Designing an antibody Fv against an archaeal FeS cluster biogenesis protein

The surface covered by the starting antibody was a largely hydrophobic patch, formed by a helix and neighbouring strands, with charged residues around it. It belonged to an FeS cluster biogenesis domain-containing protein from an Archaeoglobales archaeon.

Target sequence: MLISEKAVEYLRENSIKEIRLSLFFDCSIKIKIELRKETSGQGIDFGGINVIADEDTLLFLEGLVIDVDLSNGGLIFRPE

Starting Fv: VH: QVQLQQSGAELVKPGASVKISCKASGVTSTYLIINWVKQRPGKGLEWIGQIITLLDETNYNGKFKGKATLTADKSSSTAYMQLSSLSSEDSAVYFCARAMYLNNKLTILYWGQGTSVTVSS VL: DIQMTQTTSSLSASLGDRVTISCRASQDISEELNWYQQKPDGTVKLLIYYTDNLLSGVPSRFSGSGSGTDYSLTISNLEQEDIATYFCQQDNSPPWTFGGGTKLEIK

A model of the two together, with the target as the first chain:
């Protein structure tokens, strides 16, 4: 799992220091993204953004990039 | 890069069962999200179901419950579909296809080459 | 189940043409609509996901549009390699369902 430079810049411009990623089921499997303005634990650093996710979530995201879609106004996932 | 290799064509008798394999290569993870799709001439494409190996989860199109059984072997990156109680309506090409999480949902992305199943009387 | 309808089952066009393939859902699918190409040899590829996101490596002459129940795939400057059958597919609500396909031929 990677985070694009655009996504890091987007997060920093919004004063986000931490993202939390988790899996949940709601008619299908989905990824929950929680944005935090302060860090609350140890995670993986991506350009000054602390990423918290369990091993299963990271495996699920293998081969994907977190990016920004300005037309949708938010974070998206795309293939690398 | 990512490739799905399906097992070869099957010629089978009515009432028998068949098991189709789908091996993923060019991936860095042993976890797979594999969908199965049926194509009969003139009938278009029908989604059979999916298996998410990470969660040991299967989801079936109700039309195929009791007909199809989806399994996987995480260690070999291989998914399987077993079709039971075969009849002429089961003669089709069957695809496996890998889904990935794109734009906040699972999307069917990479397709195998297809496996032809012919049920002959 | 959500039914997907491609009213045109076969379409003939000339090289260089602009071609539009339509797809209609039986209910609002909130732009959760994908387009697949099946070549004559049977190989299937994703072209467009979530209505208008072009997959990397797909020629830019392909585009998608639509909302609610009405969607379309457009091919500008049609090329010989575009001979294929095109399927729309909704992934808004299980079971996932496909349109009947539109076969594109060069006349």
């Amino acid at each position: 799992m990677l985070i694009s430079e655009k996504a890091v810049e987007y997060l920093r411009e919004n004063s986000i220091k931490e993202i939390r990623l988790s899996l949940f089921f709601d008619c299908s499997i989905k990824i929950k993204i929680e944005l935090r303005k302060e860090t609350s634990g140890q995670g993986i650093d991506f350009g000054g953004i602390n990423v918290i996710a369990d091993e299963d979530t990271l495996l699920f995201l293998e081969g994907l990039v977190i990016d920004v879609d300005l037309s949708n106004g938010g974070l998206i996932f795309r293939p690398e | 890069q990512v490739q799905l290799q399906q097992s070869g064509a099957e010629l089978v008798k009515p009432g028998a069962s068949v098991k189709i394999s789908c091996k993923a290569s060019g991936v860095t993870s042993t976890y797979l999200i594999i969908n199965w799709v049926k194509q009969r001439p003139g009938k278009g494409l029908e989604w059979i179901g999916q298996i998410i190996t990470l969660l040991d989860e299967t989801n079936y199109n109700g039309k195929f419950k009791g007909k199809a059984t989806l399994t996987a072997d995480k260690s070999s990156s291989t998914a399987y579909m077993q079709l039971s109680s075969l009849s002429s309506e089961d003669s089709a090409v069957y695809f496996c296809a890998r889904a990935m999480y794109l734009n906040n949902k699972l999307t069917i992305l990479y397709w195998g080459q297809g496996t032809s199943v012919t049920v002959s009387s | 189940d959500i039914q997907m309808t491609q009213t045109t089952s076969s379409l003939s066009a000339s090289l260089g043409d602009r071609v539009t393939i339509s797809c209609r859902a039986s209910q609002d699918i909130s732009e959760e609509l994908n387009w697949y190409q099946q070549k004559p040899d049977g190989t299937v590829k994703l072209l467009i996901y979530y209505t208008d996101n072009l997959l990397s490596g797909v020629p830019s002459r392909f585009s998608g549009s639509g909302s609610g129940t009405d969607y379309s795939l457009t091919i500008s400057n049609l090329e010989q390699e575009d001979i294929a059958t095109y399927f729309c597919q909704q992934d808004n609500s299980p079971p996932w369902t496909f349109g009947g396909g539109t076969k594109l031929e060069i006349k």

All structures were modelled, so every effect on binding is a prediction rather than a measurement. Numbering runs sequentially along each chain. Binder residues are marked VH or VL, and unmarked residues belong to the target. Each design was built on, and compared with, the best so far, called the incumbent.

1. VH L54V and Y101R replaced a leucine lying against Phe60 and a tyrosine that touched Lys30, Ile31, Phe60 and Phe77 and hydrogen-bonded to the Ile31 backbone. Predicted affinity was far lower, and the starting Fv stayed. No reliable pose emerged. Arginine probably suited that greasy site poorly, although the two mutations were not separated.

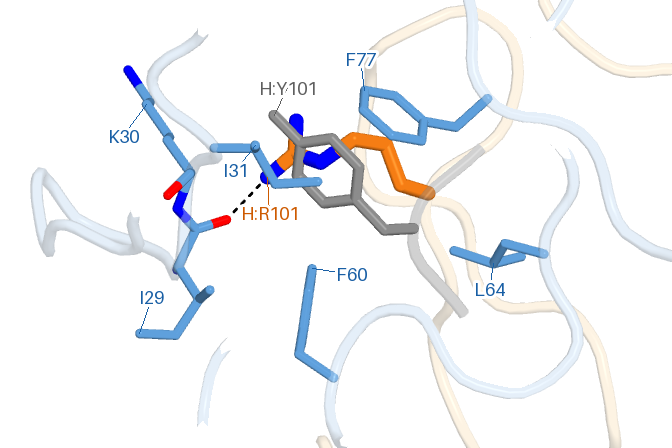
VH Y101R among Ile29, Lys30, Ile31, Phe60, Leu64 and Phe77, with the old side chain gray, the new one orange and target residues blue. The close-ups each come from a single predicted structure, whose polar contacts are dashed; only those that persist from model to model count as bonds in the text.

2. VH T28K exchanged a threonine hydrogen-bonded to Glu62. The modelled interaction was essentially unchanged, so the incumbent remained. The lysine lay against Glu62 and made a backbone hydrogen bond but no salt bridge, which may be why its charge added nothing.

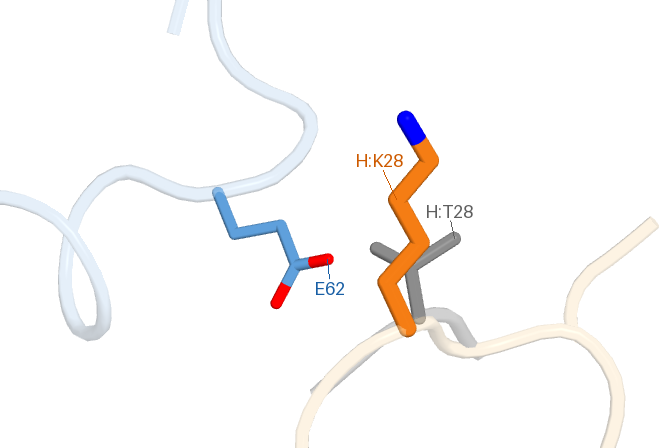
VH T28K beside Glu62.

3. VH I33V shortened a side chain touching Phe60, while VH Y101F removed the hydroxyl bonded to the Ile31 backbone. Predicted affinity was higher, and both were kept. The valine still met Phe60, and the phenylalanine contacted Leu23, Ile29, Lys30, Ile31 and Phe60, while VH Asn104 reached Phe77. A nonpolar ring seemed sufficient here without the hydrogen bond.

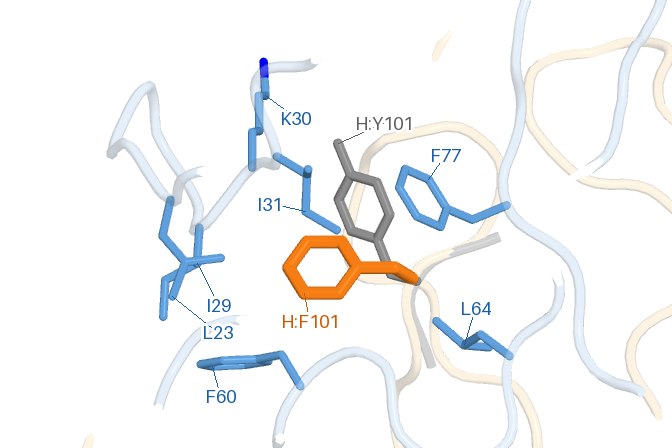
VH Y101F among Leu23, Ile29, Lys30, Ile31, Phe60, Leu64 and Phe77.

4. VH S29A took the hydroxyl from a serine that now only grazed Leu59 and Glu62. The modelled interaction got weaker, and serine stayed. The complex could not be placed with confidence, so the loss of a potential hydrogen bond was only a tentative explanation.

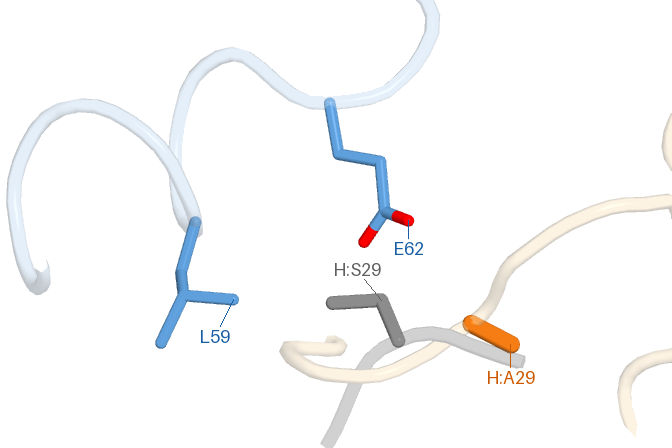
VH S29A near Leu59 and Glu62.

5. VH Y31F altered a ring resting on Leu59 and Phe60. With predicted affinity lower, the mutation was dropped. The new ring kept both contacts and added Leu23, while VH Phe101 exchanged Leu23 for Phe77. The two rings may have competed for space, but the contacts gave no clear cause.

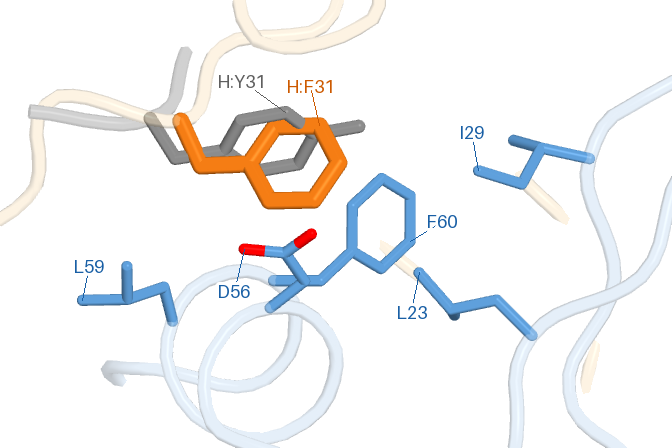
VH Y31F with Leu23, Ile29, Asp56, Leu59 and Phe60.

6. VH L54K put a charge where leucine had scarcely reached Asp56 and Leu59. The modelled interaction got stronger, making this the incumbent. The lysine formed a salt bridge with Asp56, and VH Thr28 and VH Ser29 gained hydrogen bonds to Glu62 and the Leu59 backbone, respectively. These polar links apparently outweighed some lost packing by VH Phe101 and VH Asn104.

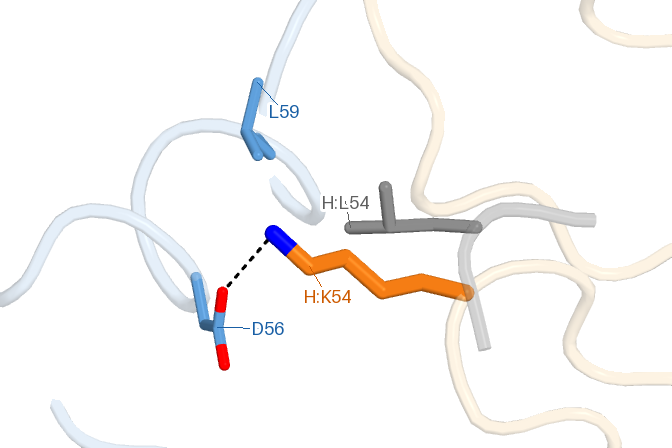
VH L54K beside Asp56 and Leu59.

7. VH E57I, VH N103T and VL N53I came together. The glutamate had brushed Phe25, VH Asn103 had paired backbone to backbone with Phe77, and VL Asn53 had no lasting contact. Predicted affinity was higher, and all three were carried forward. VH Ile57 packed against Phe25, VH Thr103 kept the pairing and added Ile76, and VL Ile53 still lacked a steady partner. Extra nonpolar contact plausibly helped, though no single mutation could be credited.

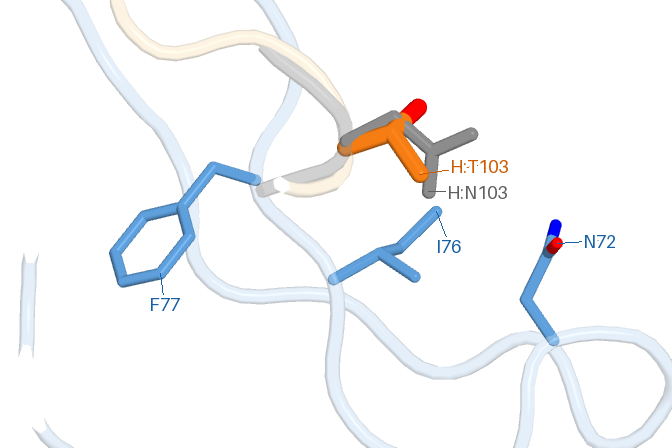
VH N103T with Asn72, Ile76 and Phe77.

8. VH V27A trimmed a valine just reaching Glu62, and VH L102I reshaped a leucine lying across Arg78 and Pro79. The modelled interaction got weaker, and neither was kept. The alanine had no stable contact, the isoleucine held only Pro79, and VH Thr28 and VH Ser29 lost hydrogen bonds. A new bond from VH Thr30 to Asp56 seemingly did not compensate.

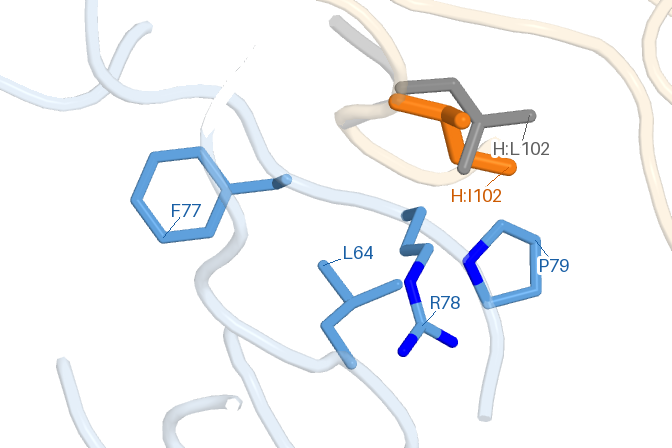
VH L102I with Leu64, Phe77, Arg78 and Pro79.

9. VH S29N and L106I changed a serine hydrogen-bonded to Leu59 and Glu62 and a leucine touching Ile29. Predicted affinity came out lower, leaving the incumbent in place. The isoleucine retained Ile29, but the asparagine merely skimmed Leu59, and VH Thr28 lost its backbone bond to Glu62. The larger amide probably fitted this polar network poorly.

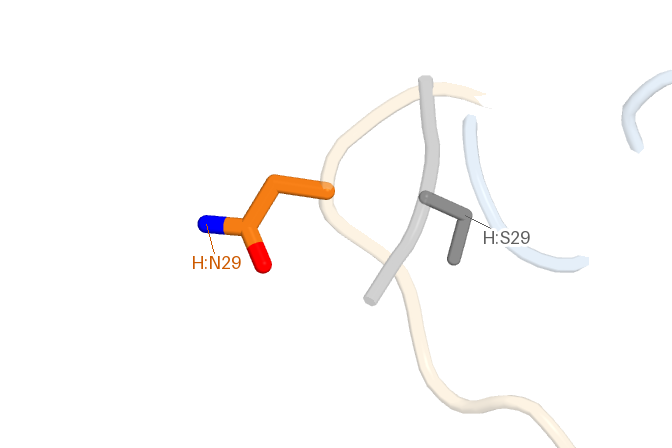
VH S29N, with the old binder laid onto the new pose and no target residue near enough to draw.

10. VH L55F enlarged a leucine that had no persistent target contact. The modelled interaction got much weaker, and leucine stayed. The ring reached Phe25, which did not explain the loss; perhaps its bulk was awkward in this pose.

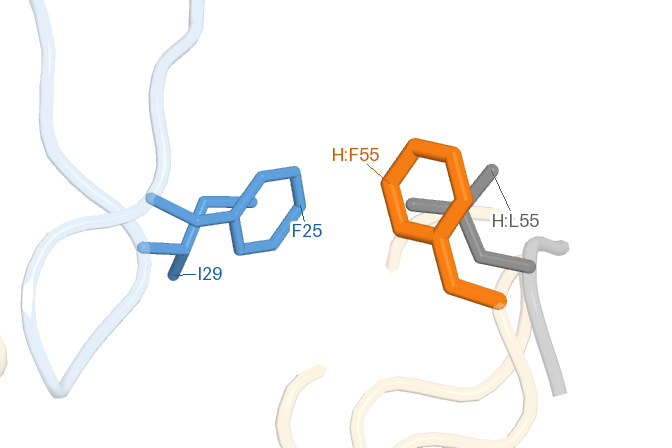
VH L55F near Phe25 and Ile29.

11. VH F101I removed the ring contacting Lys30, Ile31, Phe60 and Phe77, while VL L55W enlarged a leucine at the edge of Pro79. Predicted affinity was far lower, and both were discarded. The tryptophan packed against Pro79, but the isoleucine lost Lys30, and VH Thr28 and VH Ser29 lost hydrogen bonds, despite gains elsewhere. A branched side chain may have filled the ring's site poorly, though tryptophan could also have been responsible.

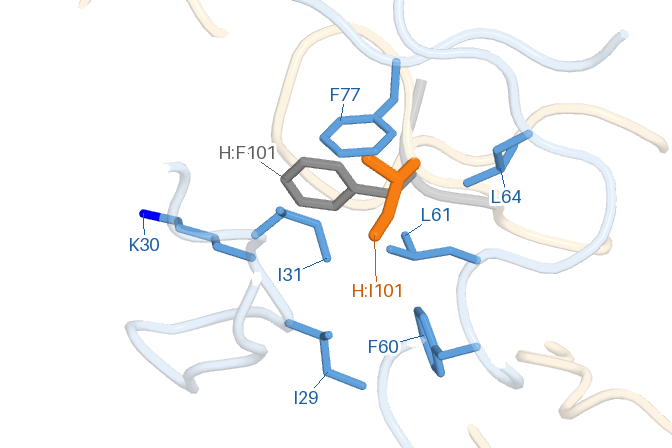
VH F101I among Ile29, Lys30, Ile31, Phe60, Leu61, Leu64 and Phe77.

12. VH Y31V shrank a tyrosine that by now touched Leu23, Ile29, Asp56, Leu59 and Phe60. The modelled interaction got stronger, and valine was adopted. It kept Leu59 and Phe60 as the pose shifted, bringing VH Val33, VH Ile52 and VH Leu55 onto Phe60. The Asp56 salt bridge and the VH Thr28 bonds to Glu62 disappeared. Removing the ring, which phenylalanine had preserved, probably let a hydrophobic cluster close around Phe60.

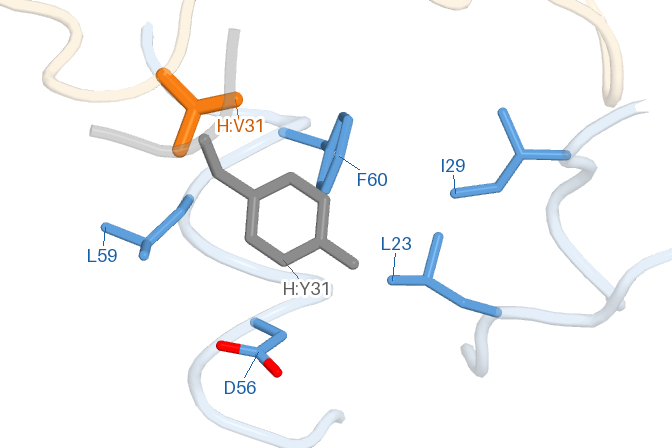
VH Y31V with Leu23, Ile29, Asp56, Leu59 and Phe60.

13. VH L55V, VH T103V and VL Y50S replaced a leucine on Phe60, a threonine grazing Phe77 and a tyrosine grazing Asn72. Much lower predicted affinity left the incumbent standing. The pose moved again: VH Val55 met Phe25, VH Val103 touched Ile76 and paired with Phe77, and VL Ser50 had no steady partner. The Asp56 salt bridge returned, but the Phe60 cluster broke up, suggesting that the cluster mattered more.

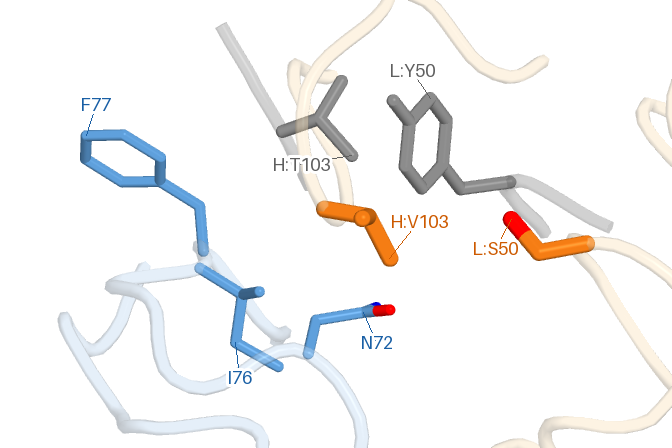
VH T103V and VL Y50S with Asn72, Ile76 and Phe77.

14. VH V31A, L32F and T103N changed the valine on Leu59 and Phe60, a leucine without regular contact and the threonine near Phe77. Predicted affinity was about level, and none was retained. Alanine kept both contacts, while the other two residues only brushed the target. New packing on Phe60, Arg78 and Pro79 may have offset the lost backbone bond between VH Leu102 and Phe77.

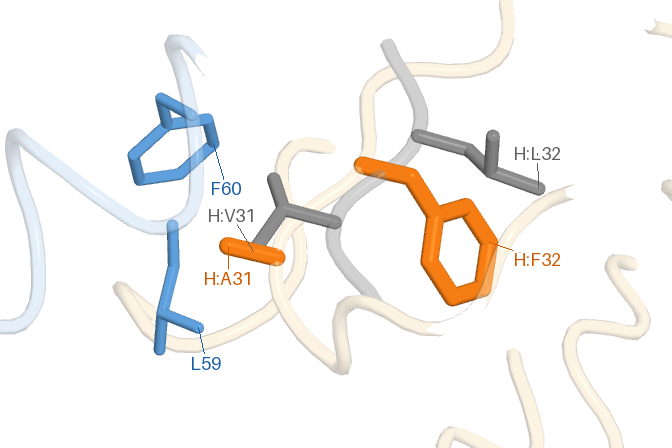
VH V31A and L32F beside Leu59 and Phe60.

15. VH L55F and K105N replaced the leucine now resting on Phe60 and a lysine lying against Lys30. The modelled interaction got stronger, and both joined the incumbent. The ring covered Asp56 and Phe60, whereas in design 10 it had met Phe25, and the asparagine hardly touched Lys30. The shifted pose may have made room for the ring, or relief of charge repulsion may have supplied the gain.

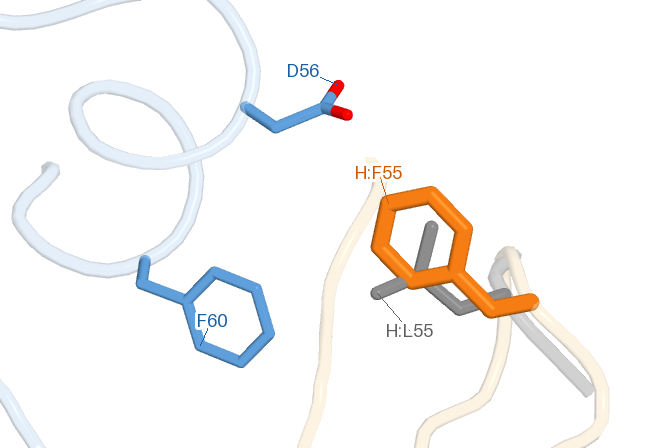
VH L55F against Asp56 and Phe60.

16. VH N104V and VL N92D replaced two asparagines, the first paired backbone to backbone with Ile31, the second without a steady contact. Predicted affinity was higher, and both were kept. Valine preserved the pairing and packed against Ile31 and Ile33, while VH Leu102 regained Arg78. The aspartate found no partner, so the strand-favouring valine was the likelier contributor, though it was not tested alone.

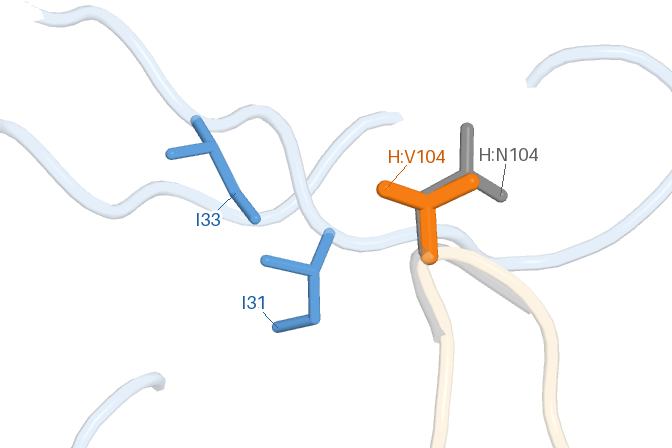
VH N104V with Ile31 and Ile33.

Design 16 was the best overall, with a confidently modelled interface and far higher predicted affinity than the start. It carried VH Y31V, I33V, L54K, L55F, E57I, Y101F, N103T, N104V and K105N, plus VL N53I and N92D.

Final Fv: VH: QVQLQQSGAELVKPGASVKISCKASGVTSTVLVINWVKQRPGKGLEWIGQIITKFDITNYNGKFKGKATLTADKSSSTAYMQLSSLSSEDSAVYFCARAMFLTVNLTILYWGQGTSVTVSS VL: DIQMTQTTSSLSASLGDRVTISCRASQDISEELNWYQQKPDGTVKLLIYYTDILLSGVPSRFSGSGSGTDYSLTISNLEQEDIATYFCQQDDSPPWTFGGGTKLEIK

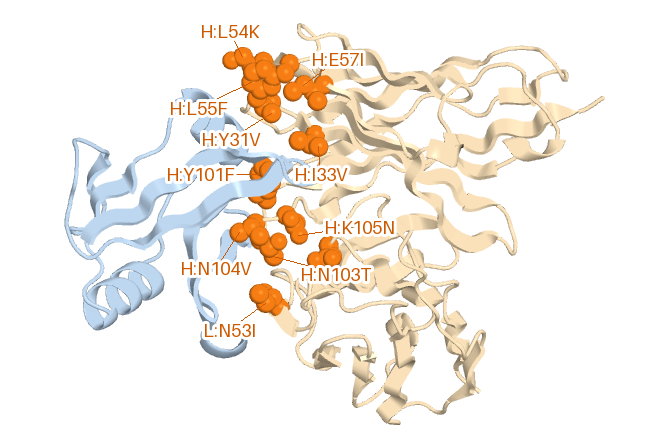
The final complex, with the target pale blue, the binder pale orange and side chains that differ from the start as orange spheres.

Against this target, the predictions favoured hydrophobic enclosure of Phe60: compact side chains at VH 31 and 33, isoleucine at VH 52 and, once the pose allowed it, phenylalanine at VH 55. They also favoured an aromatic ring at VH 101, reaching Leu23, Ile29, Ile31 and Phe60. Nearby, VH Leu102 and VH Val104 combined nonpolar packing with backbone bonds to Phe77 and Ile31, while a small hydroxyl at VH 29 suited Leu59 and Glu62. VL contributed flanking contacts, including VL Ile53 on Ile76 and VL Leu55 on Pro79.

The models argued against replacing VH Ser29 and, from combined mutations, against arginine or isoleucine at VH 101, isoleucine at VH 102 and a positive charge beside Lys30. The Asp56 salt bridge was useful in one pose, but did not appear worth recovering at the expense of the packing around Phe60.